User: The target is DUF3883 domain-containing protein: SENESNFGFPDYETRKKIEDAAVAYVRQHYQGLGYRVDSKETQNVGYDLEVADSSTGEIVGRVEVKGTSQQVPAFYITRNERSSAQVLDAWKLAIVTNAIDEPTMQILSADEMEAAFEFTEIAWRCLPR

The starting antibody Fv, numbered sequentially along each chain (H: heavy, L: light; target residues unprefixed): VH: EVQLQQSGPELVKPGASVKMSCKASGYTVEISFFHWVKQKPGQGLEWIGYIYAYFGLKKYNEKFKGKATLTSDKSSSTAYMELSSLTSEDSAVYYCARLSDEDYWGQGTLVTVSA VL: DIVMTQSPATLSVTPGDRVSLSCRASQSIGSRLHWYRQKSHESPRLLIKYASTLVSGIPSRFSGSGSGSDFTLSINSVEPEDVGVYYCQNSYSGPATFGSGTKLEIK

Predicted starting complex, target first:
Amino acid sequence: SENESNFGFPDYETRKKIEDAAVAYVRQHYQGLGYRVDSKETQNVGYDLEVADSSTGEIVGRVEVKGTSQQVPAFYITRNERSSAQVLDAWKLAIVTNAIDEPTMQILSADEMEAAFEFTEIAWRCLPR
Amino acid sequence: EVQLQQSGPELVKPGASVKMSCKASGYTVEISFFHWVKQKPGQGLEWIGYIYAYFGLKKYNEKFKGKATLTSDKSSSTAYMELSSLTSEDSAVYYCARLSDEDYWGQGTLVTVSA
Amino acid sequence: DIVMTQSPATLSVTPGDRVSLSCRASQSIGSRLHWYRQKSHESPRLLIKYASTLVSGIPSRFSGSGSGSDFTLSINSVEPEDVGVYYCQNSYSGPATFGSGTKLEIK
Repeated sequence: SENESNFGFPDYETRKKIEDAAVAYVRQHYQGLGYRVDSKETQNVGYDLEVADSSTGEIVGRVEVKGTSQQVPAFYITRNERSSAQVLDAWKLAIVTNAIDEPTMQILSADEMEAAFEFTEIAWRCLPR
Repeated sequence: EVQLQQSGPELVKPGASVKMSCKASGYTVEISFFHWVKQKPGQGLEWIGYIYAYFGLKKYNEKFKGKATLTSDKSSSTAYMELSSLTSEDSAVYYCARLSDEDYWGQGTLVTVSA
Repeated sequence: DIVMTQSPATLSVTPGDRVSLSCRASQSIGSRLHWYRQKSHESPRLLIKYASTLVSGIPSRFSGSGSGSDFTLSINSVEPEDVGVYYCQNSYSGPATFGSGTKLEIK
């Protein structure tokens, strides 16, 4: 997930609450299906959750979670995250909308993400003083 | 485990229409793309299009616009394809599939167009 | 529309041979290239995703390489069960287009 702090967005605590709710919702989804789910959020591996078959240990999902309190499934993704999605085995995008209230979720492969969304690059405008 | 079960073979007359189904079972059915692929006997794979019902997103190979119509029923986890105005050129096996990152193919539906 | 060109159309080999199958895209597609094998009377099966990532359960004698517009599937020691038709599939920009296939035969 990506932290978006520079444009008048909700404070850190509000954003954190939304992100945590989204991750919890996705975890509960996979756990409810009987999978083992491990958090990778703090391990700098480029995705949030690792989902494995409980009996064989096979990794069936390397899940990047994007949460929003809104109904529109819009998100920010870094160039590195988007590139990593193309090479990581079993990579998934989980988009949680209405994350704080009656959440809904979409789970997409890298190809499905590229098909479902238009990507707009964001860059710094640098001017001399 | 995810499985795609397709409807049985169809023998139909020229000019008719046929609607086939692809029922998915497993944990991600309502949130995934369904692709459709045509294969005439002894020939290669030809992509028809996909449907992603959650966004109402459909995309067709231009060759199949007007020939194929893709729909889905989220409550039954089923995708459908209807082929209209059938000719002998439509005789083929039609597969539903989850492509690229996932390796799920239905068993195929054989459509035979015969007078 | 992106055209996928495969060569050769047919490849006849002896067990143990090292072989390479070519797939070219009509424009750059990055790594959005996937390889399938279809055995007679079966549905296709995914072998390699994203140009070079071997699918779990597929023998290590299979490998993929390339990026942009030129891609190769390699089998370092062909076995009799490898016979079938190999297809490359492009997923760039949403449309899924397949190459015409390379039929692999044992002499």

Model: All structures and binding outcomes here are computed, with no experiment behind them.

User: H:Tyr50 grazes Ala115, and H:Arg98 grazes Glu112. What happens to affinity with H:Y50K and H:R98G?

Model: Predicted affinity falls, and no reliable pose emerges. Losing an aromatic ring or a positive charge near Glu112 could be responsible.

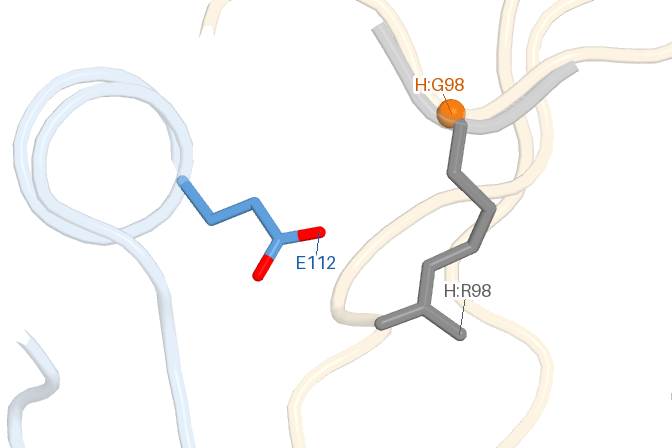
H:R98G near Glu112, overlaid on the earlier pose, with the old side chain gray, the new orange and target residues blue. Each close-up shows one of several predicted models, with close polar atoms joined by dashes; the text counts only contacts that most of the models share.

User: H:Phe33 rests against Leu108 and Glu112, while H:Leu57 brushes Ala115 and Ala116. Do H:F33Y and H:L57F strengthen or weaken binding?

Model: They are predicted to weaken it, leaving the pose uncertain. Both add bulk, so either may crowd this patch.

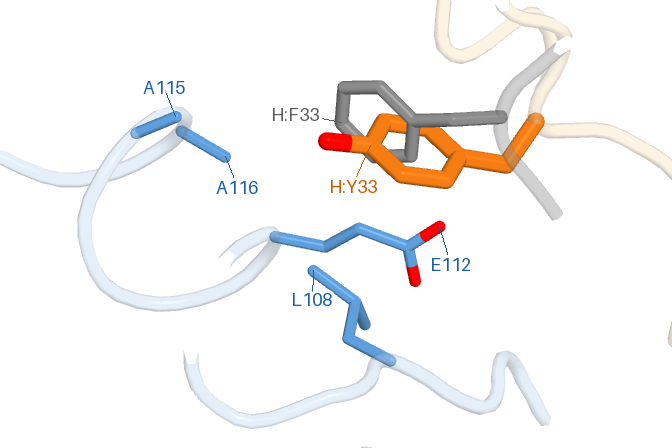
H:F33Y with Leu108, Glu112, Ala115 and Ala116.

User: H:Tyr27 lies against Leu33. How does H:Y27R compare with the baseline?

Model: It outperforms it in predicted affinity and becomes the baseline. Arginine keeps the Leu33 contact and adds a hydrogen bond to Tyr35, the likely benefit.

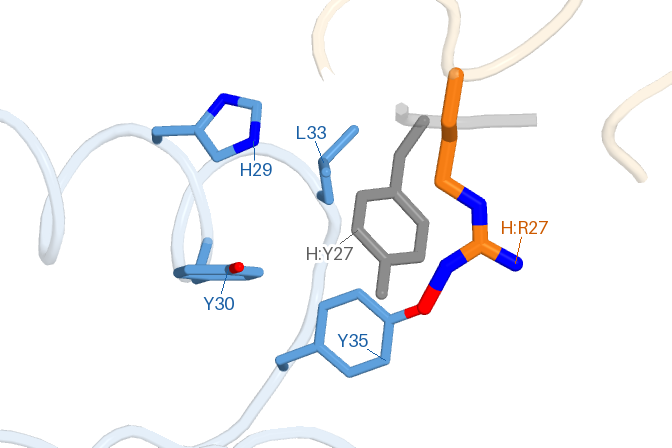
H:Y27R with His29, Tyr30, Leu33 and Tyr35.

User: H:Phe55 contacts Pro73, Ala116 and Phe117. L:Arg32 hydrogen-bonds to Gln86 and forms a salt bridge with Asp111. H:F55L with L:R32K: keep or toss?

Model: Keep both; predicted binding improves. H:Leu55 retains only Pro73, while L:Lys32 preserves both polar interactions. H:Val29 now meets Met105 and H:Leu57 meets Ala116, though light-chain links to Asp89 and Glu58 disappear. A smaller residue at H:55 may let the heavy chain settle closer.

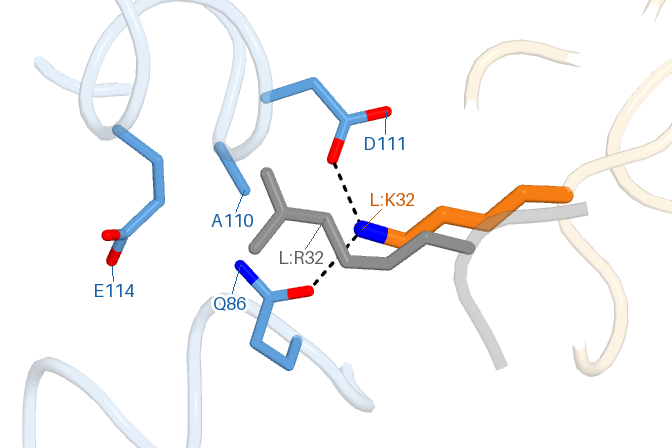
L:R32K with Gln86 and Asp111.

User: H:Glu30 leans on Ile107. Predict the consequence of H:E30M.

Model: Probably weaker engagement. Methionine finds no lasting contact, so greater hydrophobicity alone seems not to help here.

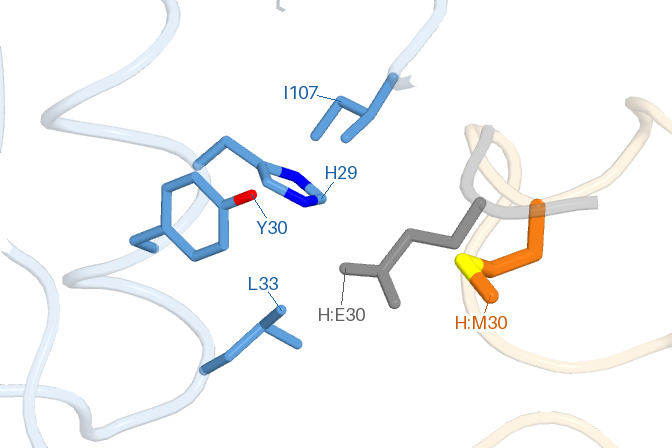
H:E30M with His29, Tyr30, Leu33 and Ile107.

User: H:Ile31 has no stable target contact, and H:Tyr54 touches Pro73 and Gln106. Assess whether H:I31L with H:Y54S damages binding.

Model: It does; predicted binding suffers badly, with no dependable pose. This variant cannot show which mutation is responsible.

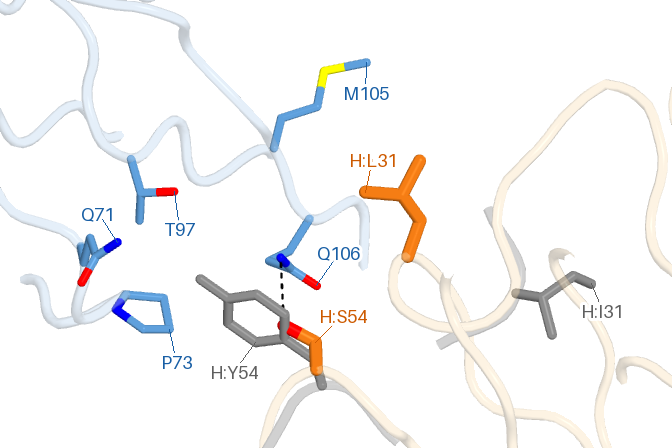
H:I31L and H:Y54S with Pro73, Met105 and Gln106.

User: H:Glu30 contacts Ile107, and H:Ser32 hydrogen-bonds to that residue's backbone. What happens to affinity with H:E30L and H:S32K?

Model: Predicted affinity falls. H:Leu30 reaches Met105 and Ile107, but H:Lys32 loses the backbone bond and only skims Gln106. Gains elsewhere, including a bond from H:Arg98 to the Ile107 backbone, come with losses at H:Val29 and H:Phe33. Lysine may be too long for serine's place beside the strand.

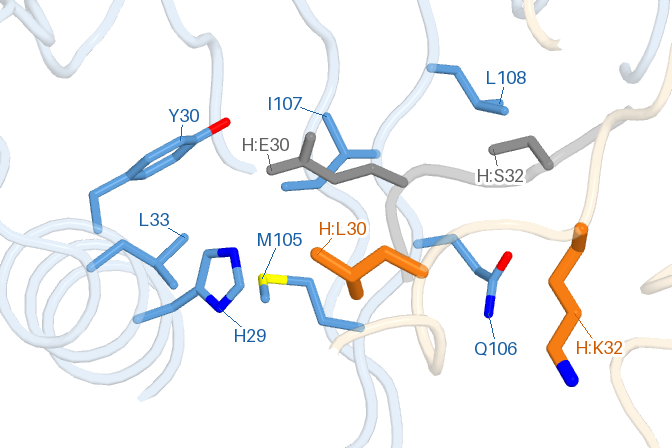
H:E30L and H:S32K with Met105, Gln106 and Ile107.

User: H:Leu55 sits against Pro73, and L:Lys32 bonds with Gln86 and Asp111. Do H:L55K and L:K32N strengthen or weaken binding?

Model: They are predicted to weaken it greatly, and the pose becomes unreliable. One puts charge beside nonpolar Pro73 and the other removes Asp111's charged partner; either could be costly.

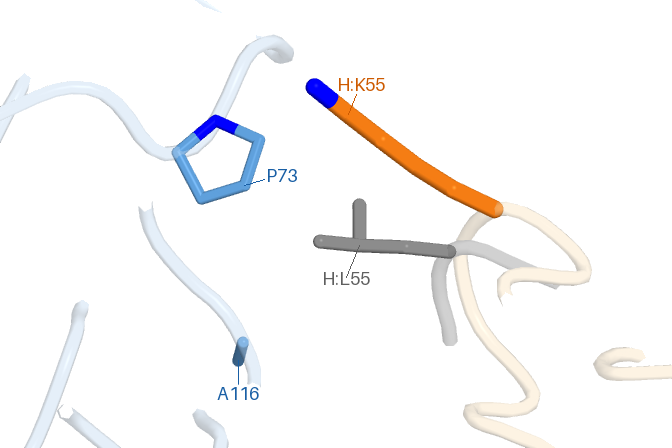
H:L55K with Pro73 and Ala116, overlaid on the earlier pose.

User: H:Phe33 covers Leu108, Glu112, Ala115 and Ala116, while L:Ser56 grazes Glu58. How does H:F33I with L:S56N compare with the baseline?

Model: It falls far short in predicted binding, with no trustworthy pose. I suspect the loss of the broad phenyl ring, though neither mutation is isolated.

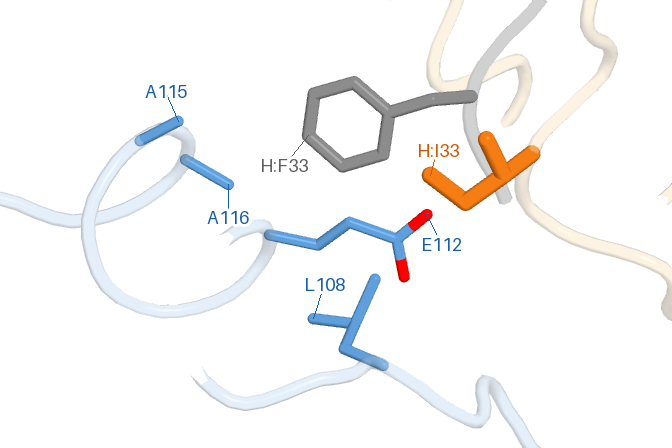
H:F33I with Leu108, Glu112, Ala115 and Ala116.

User: L:Lys32 still pairs with Gln86 and Asp111. Reverting it with L:K32R: keep or toss?

Model: Either; predicted binding is about the same, so the baseline retains lysine. Arginine holds the salt bridge but drops the Gln86 bond, and L:Ser91 moves against Asp111. Either positive residue seems adequate, suggesting H:F55L drove the earlier gain.

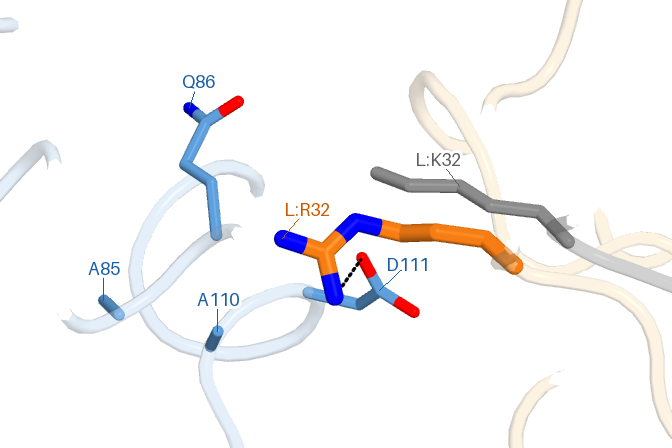
L:K32R with Gln86 and Asp111.

User: L:Ser91 only brushes Asp111. Predict the consequence of L:S91N.

Model: Probably no real change in engagement, so serine stays. Asparagine is equally marginal there. H:Arg98 gains a bond to the Ile107 backbone while H:Val29 loses Met105, perhaps an even trade.

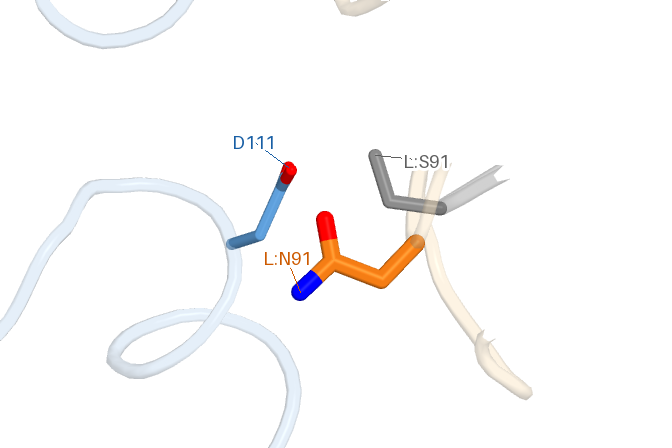
L:S91N with Asp111.

User: H:Tyr54 touches Pro73 and Gln106, H:Leu55 touches Pro73, and H:Asp101 skims Ala90, Trp91 and Lys92. Assess whether H:Y54S, H:L55I and H:D101L together damage binding.

Model: They don't; predicted binding improves, and all three join the baseline. The pose shifts: H:Ser54 hydrogen-bonds to Gln106, it and H:Ile55 contact Pro73, and H:Leu101 lies against Ile107, Leu108 and Ser109. H:Glu30 gains a backbone-to-backbone bond with Met105 and H:Tyr52 gains Gln106 and Phe117, while H:Arg27 loses Leu33 and H:Phe33 loses Ala115. A closer fit along the strand may explain the gain, but no single mutation can be credited.

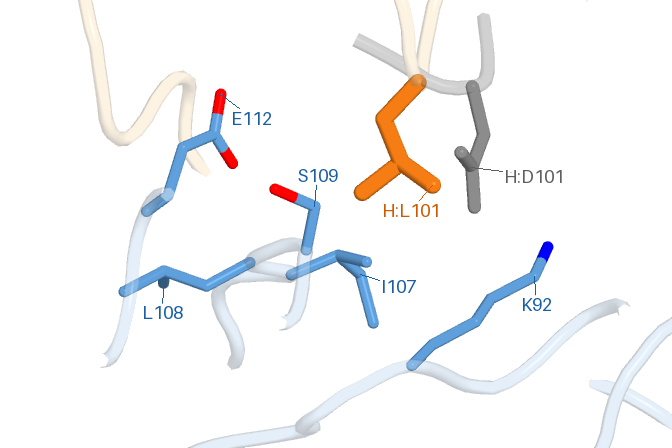
H:D101L with Lys92, Ile107, Leu108 and Ser109, the old binder overlaid on the new pose.

User: H:Ile31 still makes no lasting target contact. What happens to affinity with H:I31L alone?

Model: Predicted affinity falls sharply. Leucine grazes Gln106 and H:Ile55 gains Ala116, which doesn't explain the drop. Isoleucine may support the loop's shape, and losing it could also account for the earlier result with H:Y54S.

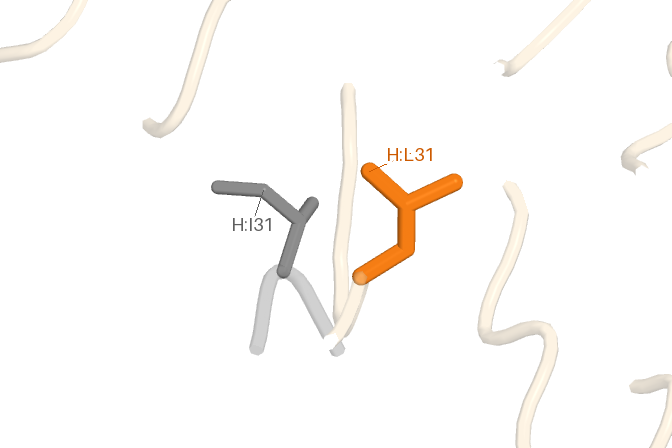
H:I31L, with no target residue close enough to draw.

User: L:Lys32 now presses against Asp111 in a salt bridge, and L:Ser93 just reaches the same residue. Do L:K32R and L:S93G strengthen or weaken binding?

Model: They are predicted to strengthen it, and both are kept. Arginine preserves lysine's contacts, while the L:Gly93 backbone hydrogen-bonds to Asp111, perhaps helped by glycine's flexibility. L:K32R was neutral on an earlier baseline, which points to glycine without proving it.

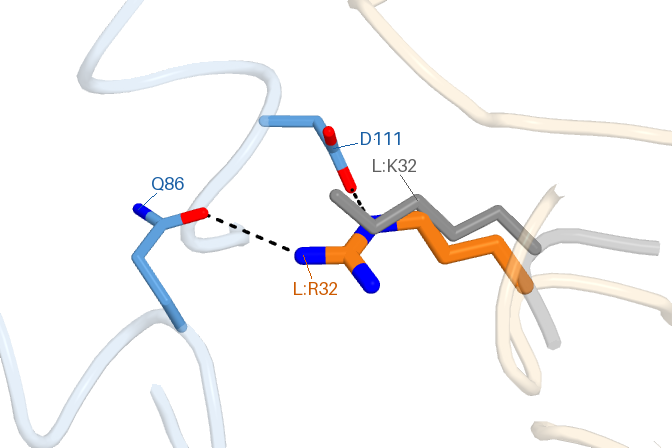
L:K32R with Gln86 and Asp111.

User: Which design is best overall?

Model: This last variant, with a confident modelled interface and far better predicted binding than the start. It carries H:Y27R, H:Y54S, H:F55I, H:D101L and L:S93G, with L:Arg32 restored: VH: EVQLQQSGPELVKPGASVKMSCKASGRTVEISFFHWVKQKPGQGLEWIGYIYASIGLKKYNEKFKGKATLTSDKSSSTAYMELSSLTSEDSAVYYCARLSLEDYWGQGTLVTVSA VL: DIVMTQSPATLSVTPGDRVSLSCRASQSIGSRLHWYRQKSHESPRLLIKYASTLVSGIPSRFSGSGSGSDFTLSINSVEPEDVGVYYCQNSYGGPATFGSGTKLEIK

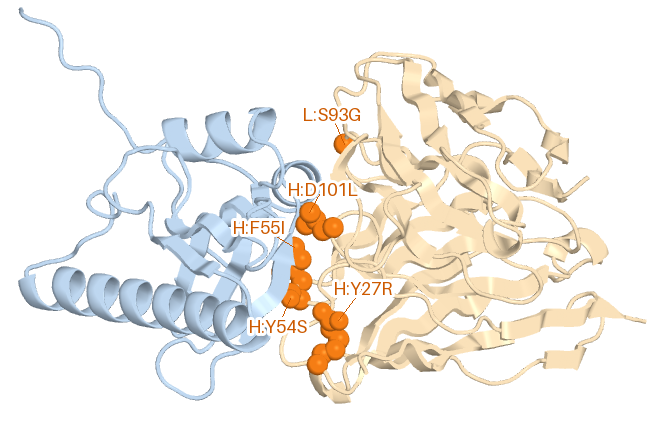
The final complex, target pale blue and binder pale orange, with side chains that differ from the start as orange spheres.

User: What does this target want from a binder?

Model: The predictions favor a close fit along the target's Thr104 to Leu108 strand. H:Glu30 and small H:Ser32 hydrogen-bond to its backbone, as does H:Arg98, which also pairs with Glu112. H:Tyr52 and H:Ser54 supply hydroxyl partners for Gln106.

Around these, they favor nonpolar contacts: H:Val29 on Met105, H:Phe33 and H:Leu101 on Leu108, leucine or isoleucine at H:55 on Pro73, and H:Leu57 and the H:Tyr52 ring on Ala116. Asp111 suits a positive residue at L:32 and a backbone bond from L:Gly93. Arginine helps at H:27, although its contacts fade in the final pose.

They disfavor H:I31L strongly and H:E30M plainly. On evidence from paired mutations only, they also warn against replacing H:Phe33 or H:Arg98, placing lysine at H:32, H:50 or H:55, and removing the charge at L:32.